Editing a minibinder against serine O-acetyltransferase

The surface this binder covers on Leuconostoc serine O-acetyltransferase is mostly helical. Aromatic and aliphatic side chains form a broad greasy patch, accompanied by polar groups from an arginine, a histidine and an asparagine. The binder is a 65-residue miniprotein with three helices.

Target sequence: MISEVSKYILTGFAPNYYWRLRKYMMEHSKYNIFAQISRFLVRRMEYKNGSSIGGTFGSGAEFKTIPNLPHGLVGIFIHPSVKIGKNVTIYQQVTIGENGFGSEAAVIGDNVVIGAGAKIIGSVNIGNDVIIGANAVVTKDISKNQVVGGIPATILYSK

Starting binder sequence: MDKADIEYVGRSLLRTGLERVGFSEEEAQDIVDEYVKHMVNPDISAEELADVFDRLHARVQKKLQ

Folding the sequences together gives this model.
Amino acid sequence: MISEVSKYILTGFAPNYYWRLRKYMMEHSKYNIFAQISRFLVRRMEYKNGSSIGGTFGSGAEFKTIPNLPHGLVGIFIHPSVKIGKNVTIYQQVTIGENGFGSEAAVIGDNVVIGAGAKIIGSVNIGNDVIIGANAVVTKDISKNQVVGGIPATILYSK
Amino acid sequence: MDKADIEYVGRSLLRTGLERVGFSEEEAQDIVDEYVKHMVNPDISAEELADVFDRLHARVQKKLQ
């Protein structure tokens, strides 16, 4: 069996440690020494993977359930204002960011799959059961049950 | 990072913080040992770990009064 420590040594990412510590960090202030240590360890794992899943003391990107990360943290960047629903899958090299005009970033529904290299930029709403194709660039709202792809992303078909 | 880094860095940061708060060497070691014990537990849930951290944090807050 591969321990969390062994996963960390091999990949720079120990998923169970990461999500436990991130939860503690986000639920406590900078004046809590255990939150400080949690943040430090979370950031080390993110640095090792060229990643940031936006979070700090008392705030950050919110997940209703721990997302499925088929390739771990590799290249994933998520803005702190992002809200993500249940049962979401996020592949490597995905960016979910704000658009530089000061508004919040995306709100993503349940059962969404975000393909490798996809970029979701701006204050967009992604409906439930959406599939975003690899390397798609999403800048507009997507209704539930759609499959989208391309640059800019367009609807390929309804599920 | 290797195995020693994740355990050692967390332990070292905690120890330094506890000494700055004013815990004796013995008290600080007790807190560090409890922290490490639960950090390396592969079966601990996030809620259980948070409960441990909250208990240890309460000891720190009490020391600061």

At the outset, the binder's first helix lies against target residues including Tyr8, Ile37 and Phe40, and its second reaches Tyr17, Leu21 and Phe34. The following loop offers its backbone to target Arg20, and the third helix runs past target Tyr24, His28 and Phe34.

Each variant is made from the best design so far, called the template, and compared with it. Every structure here, and every gain, loss or tie, is a computational estimate and not a measurement.

The H38Y variant is predicted to be a much weaker binder than the template. Binder His38, in the second helix, has no steady contact with the target, yet with the larger tyrosine the binder cannot be placed reliably. The contacts do not explain the loss.

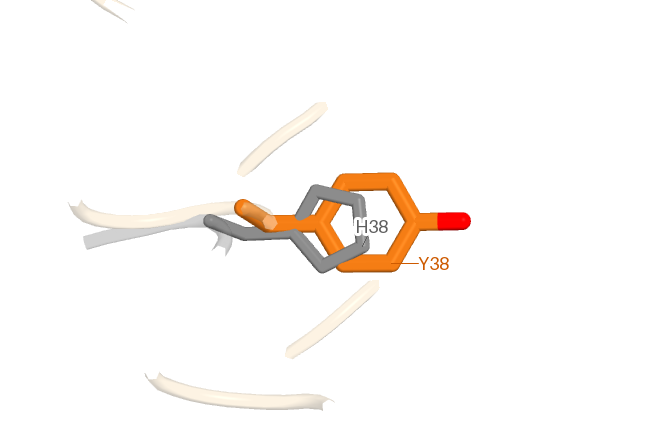
H38Y, with the old side chain gray and the new one orange; target residues, blue in the close-ups, are too distant to be drawn here. Dashes in these pictures mark polar contacts in a single prediction; only those that persist from model to model count as bonds in the text.

The computed affinity of the T16I and H57Q variant comes out ahead of the template. Position 16, in the binder's first helix, makes no lasting target contact as either residue. In the third helix, Gln57 keeps the histidine's contacts with target Asn32 and Phe34 and adds a hydrogen bond to the backbone of target Ile33. A flexible amide suits an exposed backbone group, so this bond is a plausible source of the gain, though neither edit is tested alone. Both are carried forward.

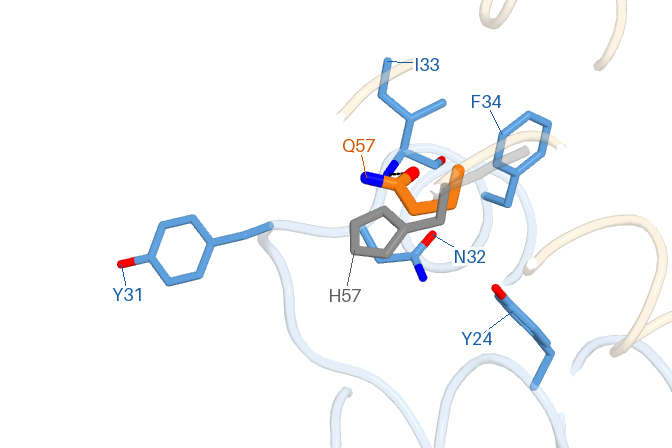
H57Q beside target Tyr31, Asn32, Ile33 and Phe34.

D54I is predicted to reduce affinity sharply. Binder Asp54, in the third helix, hydrogen-bonds to target Tyr24 and His28. Isoleucine's side chain can make neither bond, which probably explains why the variant has no dependable binding position. The template keeps its aspartate.

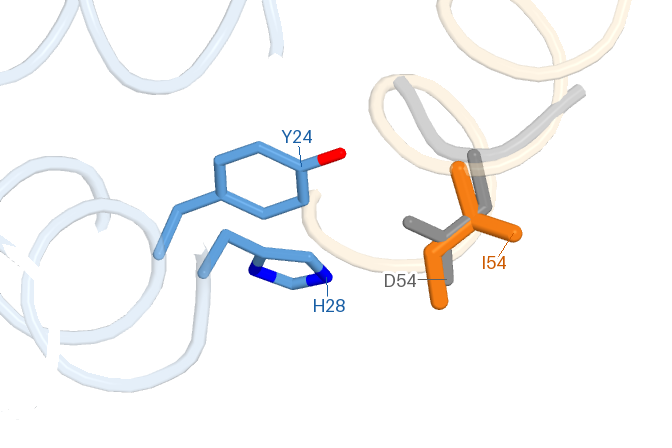
D54I with target Tyr24 and His28.

Engineered into the template, I31V and A50M greatly loosen predicted binding. Binder Ile31, in the second helix, only grazes target Phe34, while Ala50, in the third, sits against target Tyr24. The edited complex is too uncertain to read. Methionine may be too long for the space alanine fills, but the shorter side chain at 31 could also contribute.

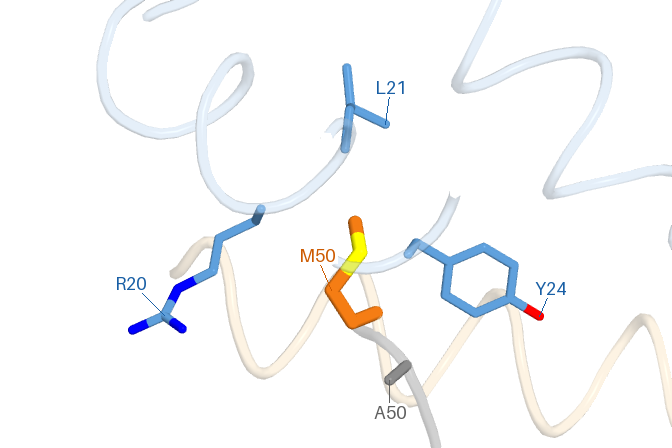
A50M among target Arg20, Leu21 and Tyr24.

The G17A variant is modelled as a stronger binder than the template. Gly17, in the binder's first helix, hardly reaches target Ile33, whereas alanine rests against it, and binder Val60 now meets Ile33 too. The added methyl group likely fills a small hydrophobic gap, and alanine also favors a helix more than glycine does. This variant becomes the template.

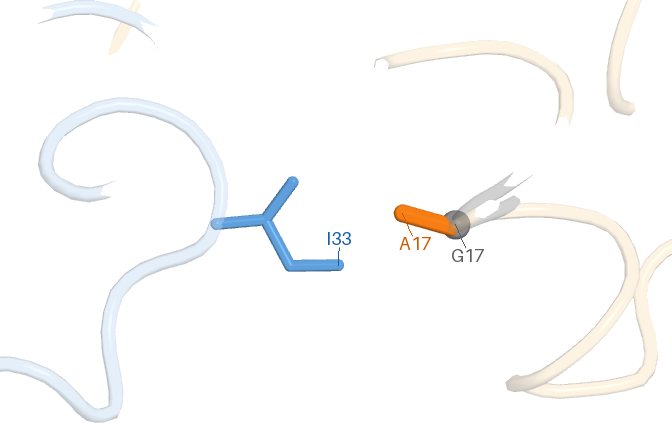
G17A next to target Ile33.

With A4Y, F53Y and Q57N, predicted affinity falls far behind the template. Near the binder's N terminus, Tyr4 gives up alanine's contact with target Val5. In the third helix, Tyr53 still meets target Tyr24 and Phe34 but loses Leu21, and the shorter Asn57 loses the bond to the target's Ile33 backbone. Other contacts shift around target Tyr17, Arg20 and Phe34. A hydroxyl in a greasy site and an amide that falls short are both reasonable suspects, but their effects cannot be separated.

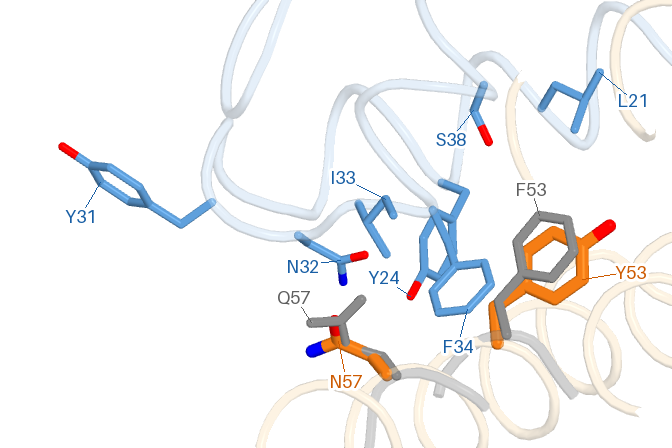
F53Y and Q57N with target Leu21, Tyr24, Asn32, Ile33 and Phe34.

Together, E19K, M39L and N41D are predicted to reduce affinity. Binder position 19 has no steady target contact before or after. Leu39, in the second helix, keeps methionine's contact with target Leu21 but lacks its backbone hydrogen bond to target Tyr17. In the binder's loop, Asn41 brushes target Tyr17 and Arg20, and Asp41 only the latter. A looser fit around Tyr17 may be responsible, though the charge reversal at 19 cannot be excluded.

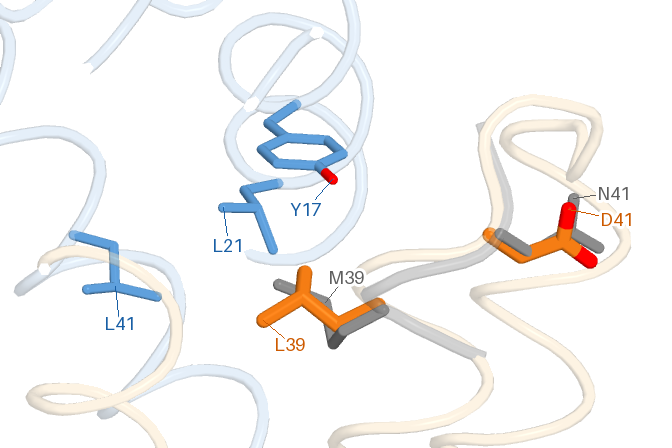
M39L and N41D near target Tyr17, Leu21 and Leu41.

Introducing Y35M, I44F and D54Y loosens modelled binding by a wide margin. In the template, binder Tyr35 leans on target Phe34, Ile44 holds target Arg20 through packing and a backbone hydrogen bond, and Asp54 bonds to target Tyr24 and His28. The variant yields no trustworthy arrangement. Losing the aspartate could be enough, judging by D54I, so little can be concluded about the other edits.

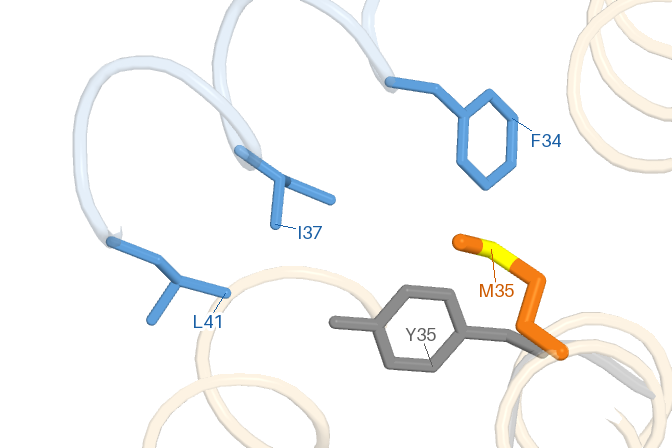
Y35M with target Phe34, Ile37 and Leu41.

The A17F, Y35R and D54N variant is expected to bind far more weakly than the template. It puts a bulky ring where binder Ala17 meets target Ile33, a charge where Tyr35 meets target Phe34, and a neutral amide in place of Asp54. Any of these could upset the fit, and the variant's placement is too doubtful to show which does.

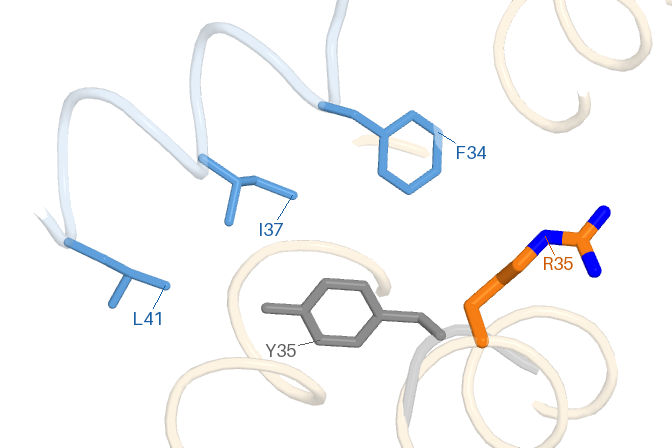
Y35R with target Phe34, Ile37 and Leu41.

The computed affinity of the L56I and V60M variant comes out far behind the template. Both positions lie in the binder's third helix and keep their partners, target Phe34 for 56 and target Ile33 for 60, so the contacts leave the drop unexplained. Side-chain shape may matter, since isoleucine branches closer to the backbone than leucine and methionine is longer than valine.

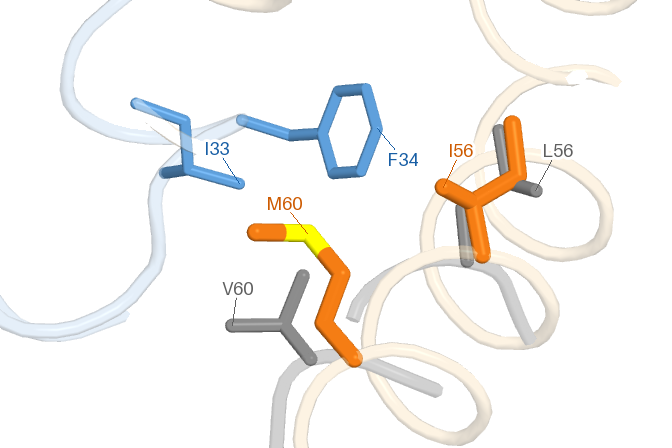
L56I and V60M beside target Ile33 and Phe34.

Q57R is predicted to reduce affinity severely. Binder Gln57 fits against target Asn32 and Phe34 while bonding to the Ile33 backbone, and with arginine no reliable complex emerges. Arginine is longer and charged, and its side chain only donates hydrogen bonds. Since histidine and asparagine also lack the backbone bond, the site seems to favor glutamine's particular reach and chemistry.

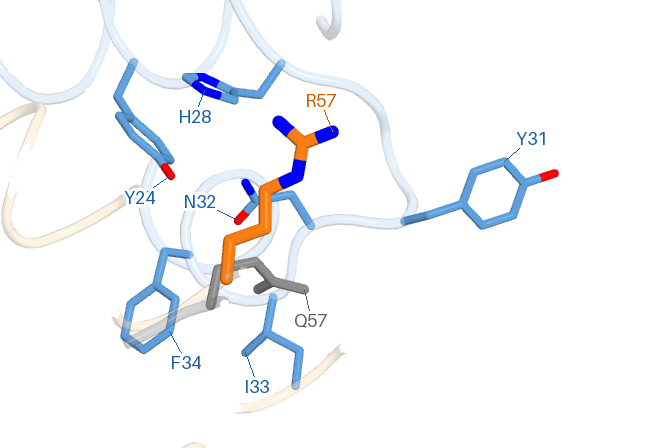
Q57R among target His28, Tyr31, Asn32, Ile33 and Phe34.

Built into the template, I6Y, G10F and N41I greatly weaken predicted binding. In the binder's first helix, Ile6 nestles among target Tyr8, Tyr17, Leu41 and Met45, and Gly10 skims target Ile37 and Leu41. Binder Asn41 has only light contacts with target Tyr17 and Arg20. Two new rings may crowd the first helix off the surface, although the variant's position is too uncertain to confirm this.

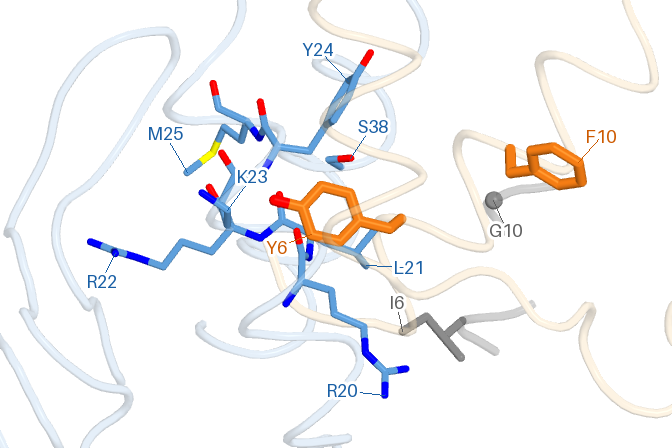
I6Y and G10F, drawn with target Arg20 through Met25 and Ser38.

The A17S, F53W and D54S variant is computed to be a much weaker binder than the template. Binder Ser17 brings a hydroxyl to the contact with target Ile33, Trp53 enlarges the ring among target Leu21, Tyr24 and Phe34, and Ser54 shortens the partner of target Tyr24 and His28. No clear binding mode remains. Blame cannot be divided, but this is another large loss accompanying the removal of Asp54.

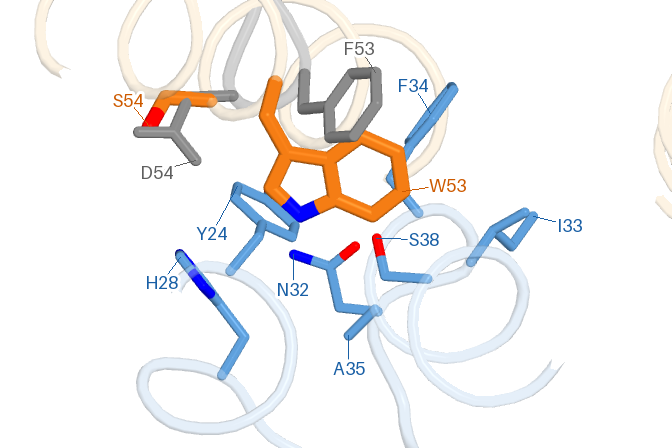
F53W and D54S with target Tyr24, His28, Phe34 and Ser38.

With A4E, V40F and N41D, predicted affinity comes out ahead of the template. Binder Glu4 trades alanine's contact with target Val5 for glancing ones with target Tyr8, Arg44 and Lys48, the last two of which complement its charge. In the second helix, Phe40 settles against target Tyr17, which valine scarcely reaches. Binder Asp41 keeps only a light touch on target Arg20. Elsewhere, binder Asp5 loses contact with target Tyr8, and Met39 swaps its backbone bond to Tyr17 for packing.

Aromatic packing and charge attraction may both help, though neither is isolated. N41D and the loss of the backbone bond at 39 also appear in an earlier, poorer variant, so neither decides the outcome alone. All three edits enter the template.

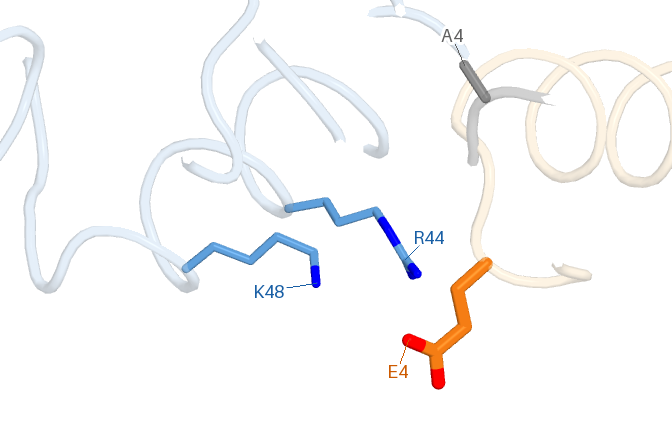
A4E near target Arg44 and Lys48.

P42E is predicted to leave affinity about the same. In the binder's loop, Glu42 retains proline's backbone bond to target Arg20, touches target Ser3 and Glu4, and hydrogen-bonds to target Tyr17 and the target's Glu4 backbone. Binder Phe40 also gains a backbone bond to Tyr17. However, the new carboxylate sits close to that of target Glu4, and repulsion or the loss of proline's rigidity may cancel the gains. The template keeps Pro42.

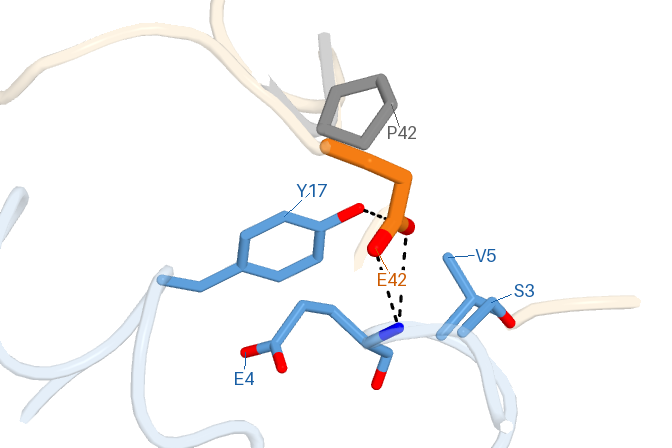
P42E with target Ser3, Glu4, Val5 and Tyr17.

Placed in the template, I44D loosens modelled binding. Binder Asp44 keeps the backbone bond to target Arg20 but loses isoleucine's packing against it. The Pro42 backbone bond to Arg20 also disappears, while one from binder Met39 appears. An acid beside an arginine looks attractive, yet no salt bridge is seen, suggesting that this position serves better by covering the arginine with a nonpolar side chain.

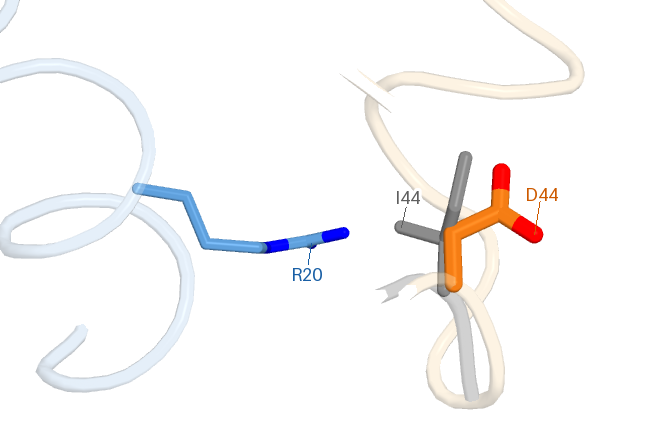
I44D beside target Arg20.

The L14V and E47D variant is about level with the template in predicted binding. In the binder's first helix, Val14 meets target Phe34 and Ile37 as leucine does, and in the third, either acid at 47 only brushes target Lys23. Binder Val9 shifts from target Phe40 to Arg44, and binder Leu13 picks up target Leu41. The interface appears to absorb these conservative edits, and neither is kept.

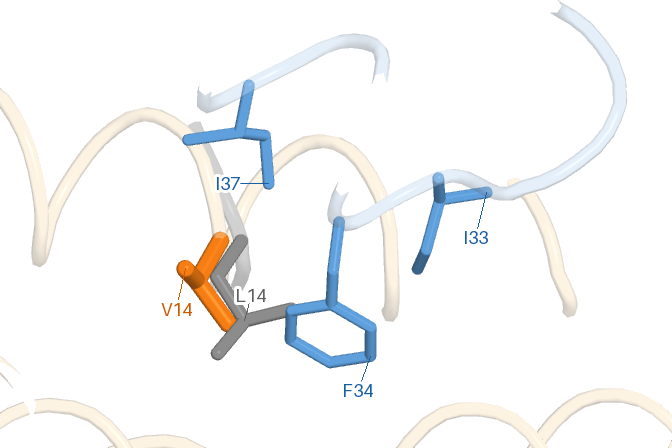
L14V with target Ile33, Phe34 and Ile37.

The best design overall carries A4E, T16I, G17A, V40F, N41D and H57Q. It is predicted to bind far better than the starting design, and its interface is modelled with confidence.

Final binder sequence: MDKEDIEYVGRSLLRIALERVGFSEEEAQDIVDEYVKHMFDPDISAEELADVFDRLQARVQKKLQ

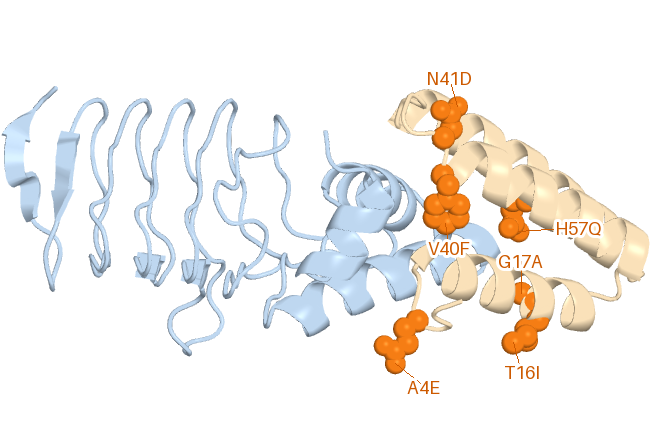
The whole final complex, with the target pale blue, the binder pale orange and the side chains that differ from the start as orange spheres.

Against this target, the predictions favor a closely fitted hydrophobic face. Binder Ile6, Val9 and Leu13 cover the patch around target Tyr8, Phe40 and Leu41. Binder Leu14, Tyr35, Phe53 and Leu56 surround target Phe34, with valine apparently tolerated at 14. Target Ile33 takes a small alanine at binder position 17, the only improvement isolated to one edit, alongside Val60. Target Tyr17 is covered by binder Met39 and an aromatic ring at 40.

They also favor a few well-placed polar groups: aspartate at 54 for target Tyr24 and His28, glutamine at 57 for the target's Ile33 backbone, and a loop whose backbone bonds to target Arg20 while nonpolar Ile44 lies against it. They argue against replacing Asp54, and against arginine at 57, aspartate at 44 or tyrosine at 38. More tentatively, because those edits come in groups, they discourage extra bulk at binder positions 6, 10, 50, 53 and 60, or a ring at 17.